A protein surface that combines the edge of a β-sheet with two helices poses a mixed chemical problem. The edge offers backbone hydrogen bonds, while the helices put greasy side chains next to charged ones, and a binder has to meet them all with one fold. The target here was a putative tagatose 6-phosphate kinase from Pseudomonadota, possibly just one domain of it.

Target sequence: MKTLIARHKAGEHIGICSVCSAHPLVIEAALAFDRNSTRKVLIEATSNQVNQFGGYTGMTPADFREFVFTIADKVGFARERIILGGDHLGPNCWQQENADAAMEKSVELVKAYVRAGFSKIHLDASMSCAGDPIPLAPETVAERAAVLCFALLRKVWRQIASVSN

The starting minibinder, 74 residues long: NLTVDVFIDEDGEAFLFATASDDEDGDPRRVVEVDRVRGDEYDTEERKDDKDASESTESYQTIIKLFFEALRKL

Folding the sequences together gives this model.
């Protein structure tokens, strides 16, 4: 438990290799590097790469999960050793829209990542949307981050209840 | 700038790291606050990454406190 949370702030993961990429050869190399160890590997996608609408890769979070797991099977890397992460999840993909619209899409983005089984999620709502002040007031940044975090936590709790069915 | 990292363990417990910084490139003068969230509990743990940044540190602590206050209201 402490190991999973202890070093992420510095971009370091003690005992965990991490890669943020949607390129199959990069992911394959990262998994192959640790194939003969017992360590977990963190594989991340950004919201621009992968989102509920497919992003620039055409993949939803569920599609990205299957994409990564297919590569893992190919190189003989156990799926349970993979931690899936979402990077820069927030309204950045929709900054050209007004804040209400961008935030609505950001909530659905976070829910899609949680639904797909991503267990490391990096939220960032510090950017201004259309019609917002530049820079965004600290109170607004904090409030939007809290909205995304709440949607994340609520989705996690709902999934736990759903599994017990 | 405020970012929140959430780790979800195999039991469904969530652990939150709220980080404030000067920019996206990762200024070493960041304040990080760790919080643990369960269905019925809410813990907060504060860490300081730079003791020499008094004014910036207060600004970062303020935005992190605003975040946790807003979250608790939801």
């Amino acid at each position: 438990m402490k190991t999973l949370i202890a070093r992420h702030k510095a971009g370091e993961h003690i005992g965990i290799c991490s890669v943020c990429s949607a390129h199959p050869l990069v992911i394959e190399a990262a998994l192959a590097f640790d194939r003969n160890s017992t360590r977990k590997v963190l594989i991340e996608a950004t919201s621009n790469q992968v989102n509920q609408f497919g992003g620039y890769t055409g993949m939803t979070p569920a599609d990205f999960r299957e994409f990564v797991f297919t590569i893992a099977d190919k190189v003989g890397f156990a799926r349970e050793r993979i931690i899936l992460g979402g990077d820069h999840l927030g309204p950045n993909c929709w900054q050209q829209e007004n804040a209400d619209a961008a935030m609505e899409k950001s909530v659905e983005l976070v829910k899609a990542y949680v639904r797909a089984g991503f267990s490391k999620i990096h939220l960032d709502a510090s950017m201004s949307c259309a019609g917002d002040p530049i820079p965004l007031a600290p109170e607004t940044v904090a409030e939007r981050a809290a909205v995304l975090c709440f949607a994340l936590l609520r989705k996690v709790w709902r999934q736990i209840a759903s599994v017990s069915n | 700038n405020l970012t929140v990292d959430v780790f979800i363990d195999e039991d469904g417990e969530a652990f939150l790291f709220a980080t404030a910084s000067d920019d996206e490139d990762g200024d070493p003068r960041r304040v990080v606050e760790v919080d643990r969230v369960r269905g019925d509990e809410y813990d907060t743990e504060e860490r300081k990454d730079d003791k020499d940044a008094s004014e910036s540190t207060e600004s970062y602590q303020t935005i992190i406190k605003l975040f946790f206050e807003a979250l608790r209201k939801l």

Every structure and every effect on binding came from a predictive model's assessment of the interface, and none was measured.

At the start, the binder's first strand paired with target residues S119 to L123. Its helix lay along the target helix beginning at P138, and its second strand reached target I5 and H8. Each trial altered the best design so far, called the parent.

Trial 1 made the replacement L2F in the first strand, where leucine touched target V141 and formed a backbone hydrogen bond to target S126. The variant came out far ahead in the prediction. Phenylalanine lost that bond but reached both V141 and A142 on the target, and the binder shifted. The larger ring probably covered this nonpolar patch better. This design became the parent.

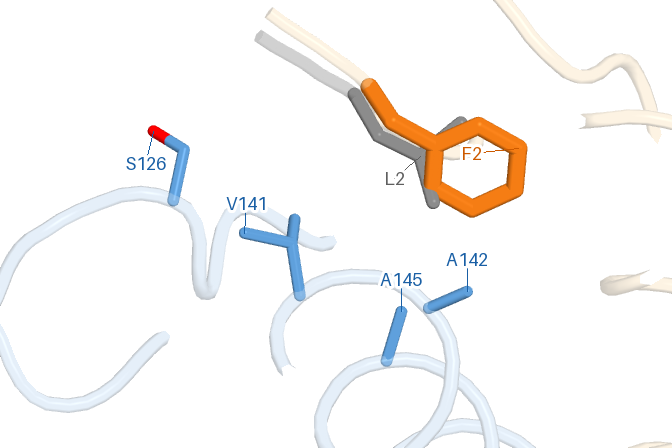
L2F, with the old side chain gray, the new one orange, and target S126, V141, A142 and A145 blue. Here and below, any dashes link polar atoms that lie close in one sampled model; a bond that most other predictions lack is treated as absent in the text.

Trial 2 combined F2G and D9I, at opposite ends of that strand. F2 rested on target V141 and A142, and D9 on target M1 and K2. The pair was far inferior by the score, and the binder could not be placed reliably. Removing the ring and loosening the backbone is a plausible cause, though D9I may have contributed.

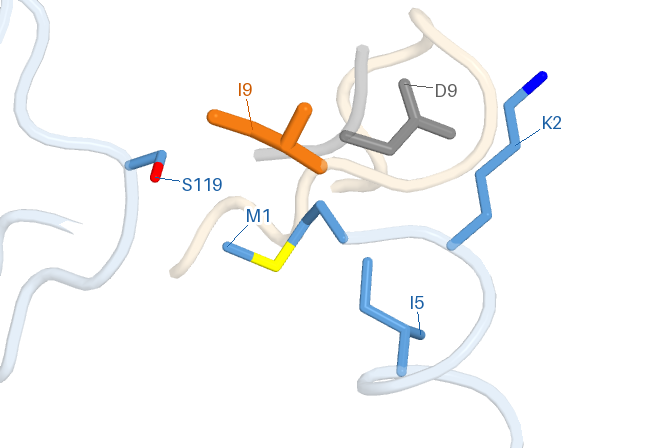
D9I, overlaid on the parent's pose, near target M1, K2, I5 and S119.

In trial 3, F7V replaced a first-strand ring touching target M1, I5, H8 and K120, while G39I replaced a loop glycine that grazed target W157. Predicted binding was essentially unchanged, so the parent stayed. Valine kept only target I5, whereas isoleucine met target L153, V156 and W157. A gain on one patch may have offset a loss on the other.

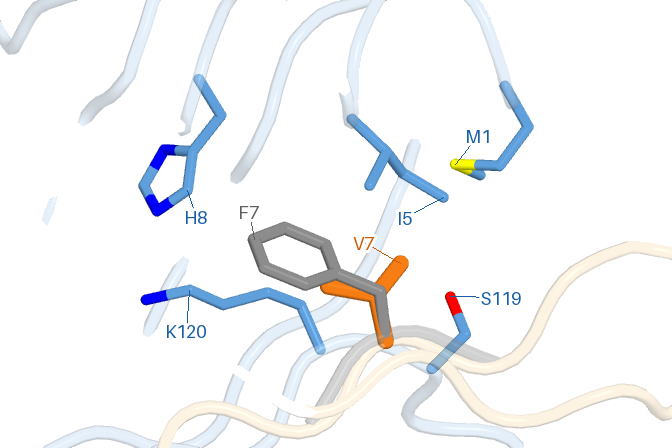
F7V beside target M1, I5, H8, S119 and K120.

Trial 4 paired L16F, at a second-strand contact with target C149, and S59L, at a helix contact with target F150. Together they were predicted to diminish binding sharply. The binder moved, leaving F16 without a lasting partner and L59 against target P138. The added bulk at either site may not have fitted the earlier arrangement.

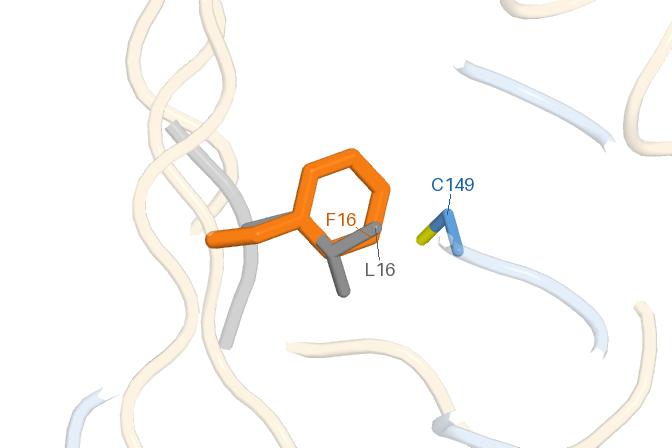
L16F with target C149.

Trial 5 brought F15W and L74M. The second-strand phenylalanine touched target I5 and K9, while the terminal leucine had no consistent contact in the parent. This variant was superior by the score. In a shifted pose, tryptophan lay on target I5 and methionine on target A146, V147 and F150. A flexible, nonpolar methionine may suit that helix surface, but neither replacement was tested alone. Both were carried forward.

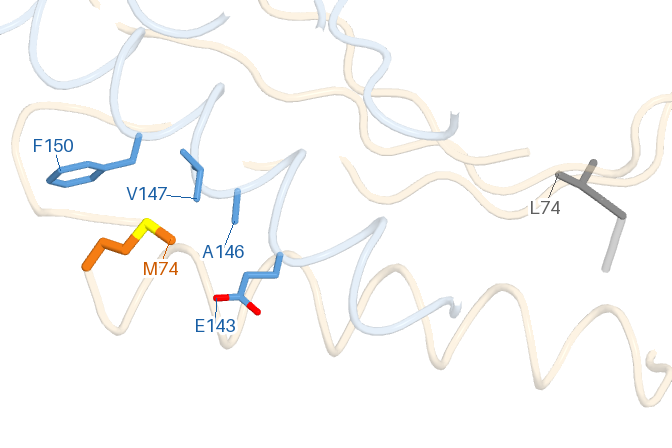
L74M near target E143, A146, V147 and F150, with the old binder overlaid on the new pose.

Trial 6 introduced K48E in the fourth strand and Q61E in the helix. The lysine hydrogen-bonded to the backbone of target K9, and the glutamine had no regular partner. The design came out behind in the prediction. E48 only brushed target K9 and A10, and E61 remained unengaged. Glutamate cannot donate lysine's hydrogen bond, which may explain the decline, although Q61E could share the blame.

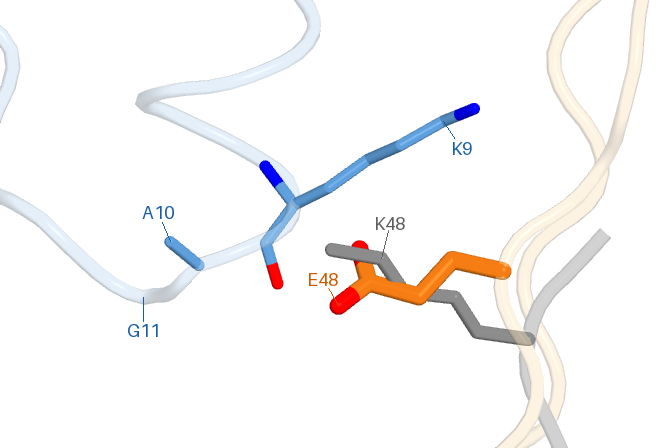
K48E beside target K9, A10 and G11.

In trial 7, E46G changed a fourth-strand residue lying against target K9, and L66R a helix residue lying against target E139. The prediction was for diminished binding. Neither new residue held a contact, and binder I63 came away from target P138 and V141. Lost packing at either site could have been responsible.

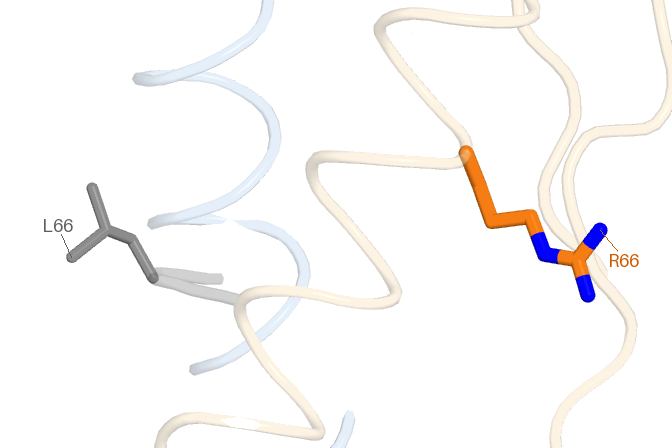
L66R, with the old binder overlaid on the new pose and no target residue near enough to draw.

Trial 8 tried E10R and I63R. The loop glutamate hydrogen-bonded to the backbone of target M1 and K2 and formed a salt bridge with target K40, while the helix isoleucine covered target P138 and V141. The variant fell far behind in the prediction, with no dependable bound arrangement. One arginine probably met repelling lysines, while the other brought charge to a nonpolar patch.

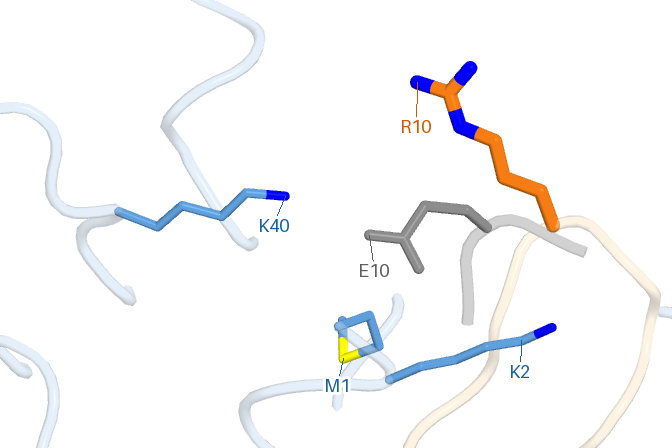
E10R with target M1, K2 and K40.

Trial 9 combined D5P, at a first-strand salt bridge to target K120, with L16Y, where leucine touched target C149 and L153. By the score, this was greatly inferior, and the model found no convincing placement. Proline lacks a backbone NH and tends to distort strands, so it may have disrupted the pairing. Tyrosine may also have crowded the target helix.

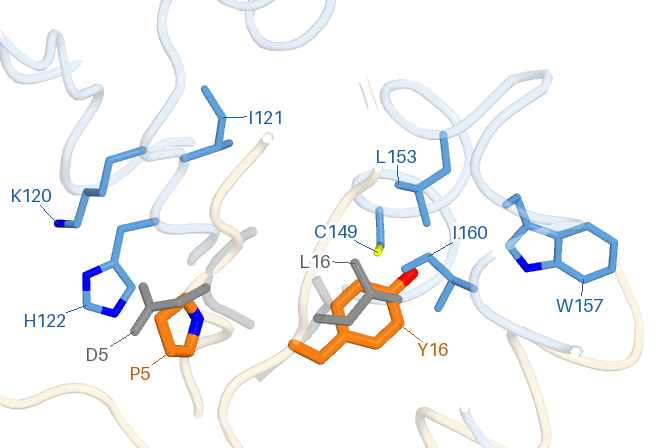
D5P and L16Y among target K120, I121, H122, C149, L153, W157 and I160.

Trial 10 applied L66R alone, replacing the leucine beside target E139. It was predicted to diminish binding. Despite its opposite charge, arginine formed no lasting pair with that glutamate. The binder shifted, and its I63 again lost target P138 and V141. Leucine apparently helped seat the helix, and this replacement could account for trial 7 without E46G.

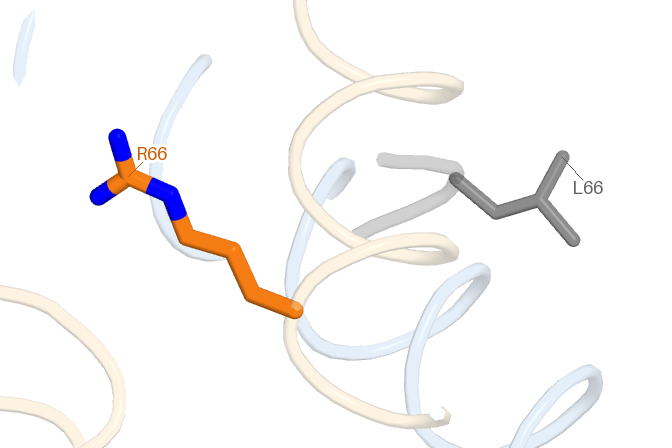
L66R alone, with the old binder superimposed on the new pose and no target residue within drawing range.

Trial 11 made V6D and F67S. The valine paired its backbone with target I121 and touched target L152, while the phenylalanine spanned target A142, A145, A146 and C149. The design came out far behind in the prediction and had no trustworthy pose. Putting polar groups into the hydrophobic center of the interface was the likely problem, though the two effects could not be separated.

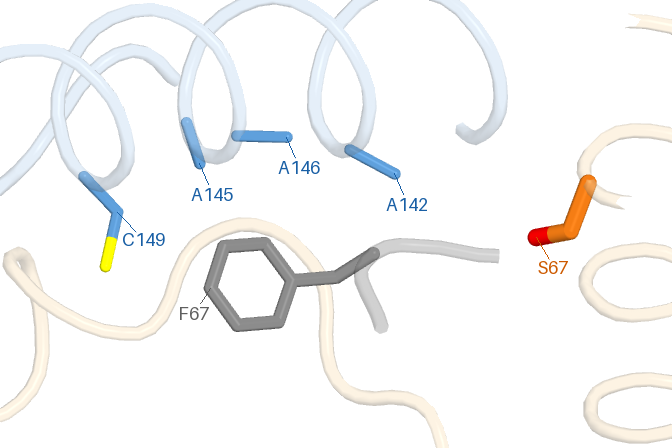
F67S, overlaid on the parent's pose, facing target A142, A145, A146 and C149.

Trial 12 used E10I, at the loop contact with target M1, K2 and K40, and I63L, over target P138 and V141. The result was far inferior by the score. I10 held on to nothing, whereas L63 still found target P138 and also A142. Losing glutamate's polar interactions seems the likelier cause, but leucine's different shape may have added to it.

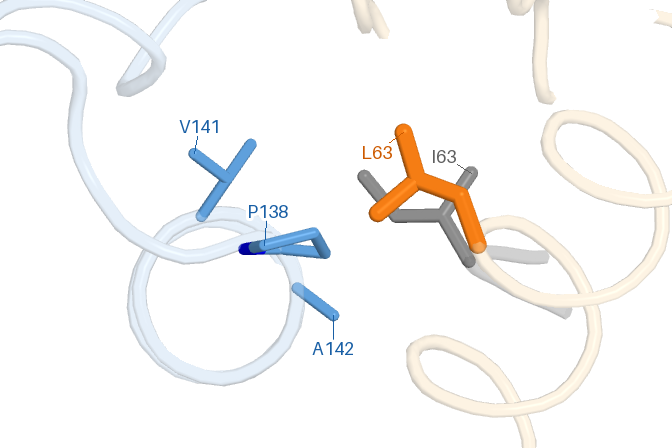
I63L against target P138, V141 and A142.

In trial 13, E45R reversed the charge of a fourth-strand residue salt-bridged to target K9. The variant finished about level with the parent in the prediction and was not kept. Arginine now sat near that lysine, positive beside positive. Perhaps the bridge was worth little, as is common when water can screen flexible charged side chains.

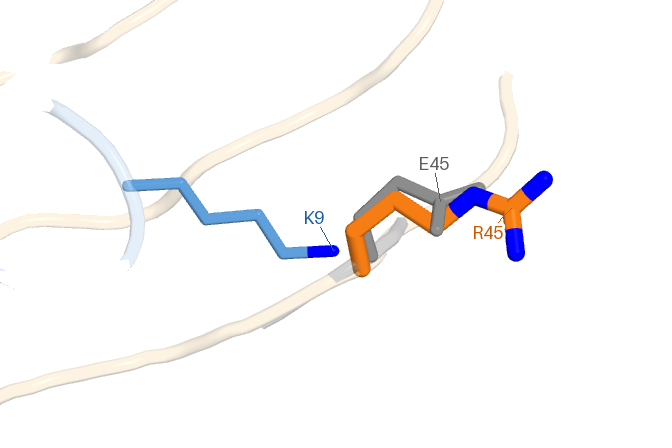
E45R next to target K9.

Trial 14 joined F17Y in the second strand to L71M in the helix. The phenylalanine touched target I5, H8 and K9, and the leucine touched target C149, F150 and L153. The pair proved inferior by the score. Tyrosine lost target I5, and methionine traded target L153 for A146. Either change may have loosened the hydrophobic packing.

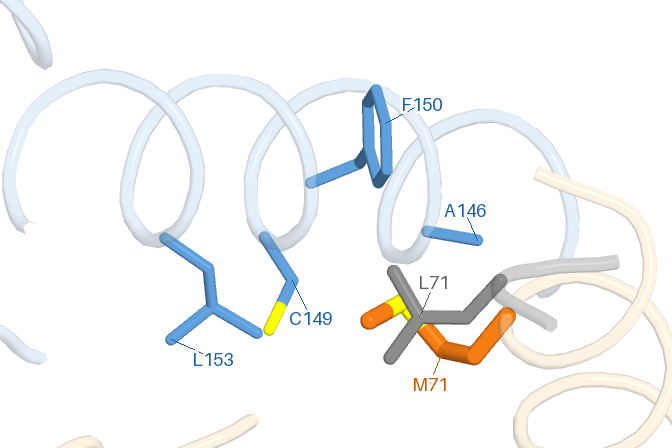
L71M beside target A146, C149, F150 and L153.

Trial 15 tested D5H, replacing the aspartate paired with target K120. It came out behind in the prediction. Histidine leaned on target H122, and the salt bridge was gone. This suggests that a negative charge was useful here, in the middle of the paired strand.

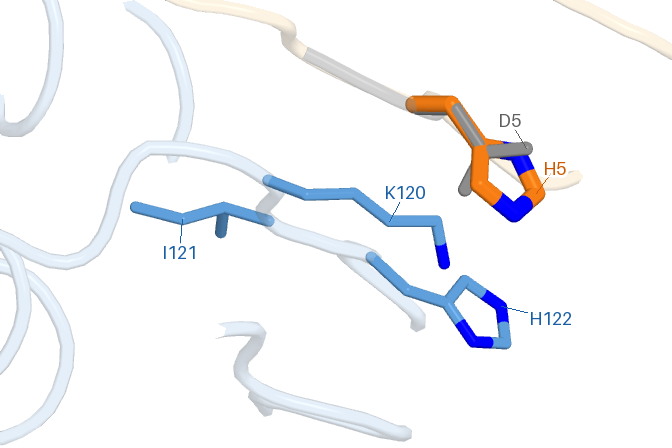
D5H with target K120, I121 and H122.

Trial 16 made F17M, removing the ring that lay against target I5, H8 and K9. Predicted binding hardly moved, and the parent was retained. Methionine made no persistent contact, but binder N1 and D5 gained hydrogen bonds to target S126 and H122, respectively. Either these compensated or the ring had contributed little.

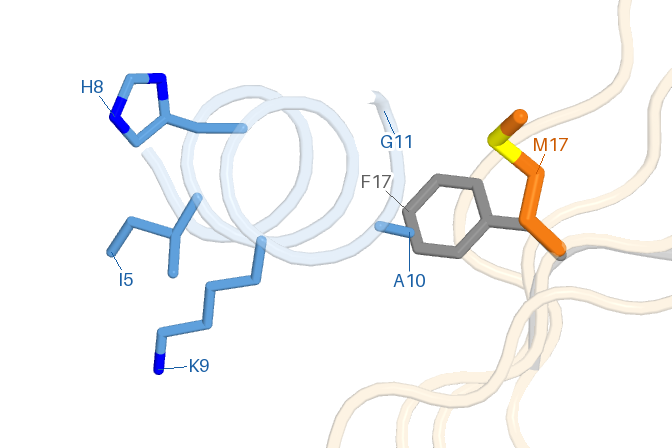
F17M near target I5, H8, K9, A10 and G11.

Trial 17 changed only the loop glutamate that engaged target M1, K2 and K40, through E10M. This was predicted to diminish binding. Methionine found no stable partner, and neighboring binder D11 lost its salt bridge to target K2. Because some of E10's hydrogen bonds had vanished without a net cost in trials 3 and 16, its negative charge may have mattered more than any one bond.

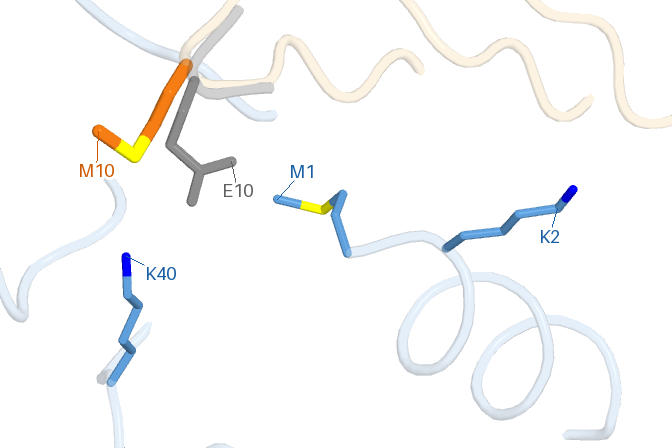
E10M with target M1, K2 and K40.

The best design overall was the one from trial 5, carrying L2F, F15W and L74M. It was far superior to the start by the score, and its interface was predicted with confidence.

Final sequence: NFTVDVFIDEDGEAWLFATASDDEDGDPRRVVEVDRVRGDEYDTEERKDDKDASESTESYQTIIKLFFEALRKM

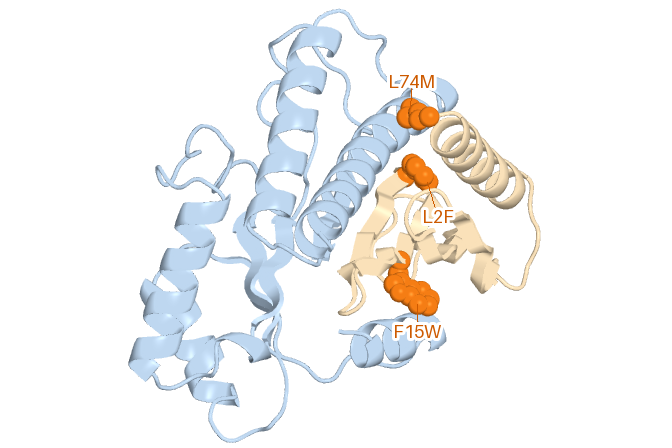
The final complex, with the target pale blue, the binder pale orange and the side chains that differ from the start as orange spheres.

For this target, the predictions favored a binder strand whose V4, V6 and I8 paired with the target's sheet edge, backed by nonpolar side chains along the adjoining target helix. The clearest gain was an aromatic ring at binder position 2, over target V141. Binder L16, I63, L66, F67 and L71 continued that hydrophobic surface, and W15 and M74 helped when introduced together.

The predictions also favored acidic residues at binder position 5, facing target K120, and position 10, near target K2 and K40, and possibly a hydrogen bond donor at binder position 48. Binder positions 45 and 17 tolerated arginine and methionine, respectively. The changes to avoid were removing either acid or putting arginine at binder position 66. On the less certain evidence of paired replacements, so were glycine or proline in the pairing strand, an aromatic ring at binder position 16, and polar or charged side chains at binder positions 6, 63 and 67.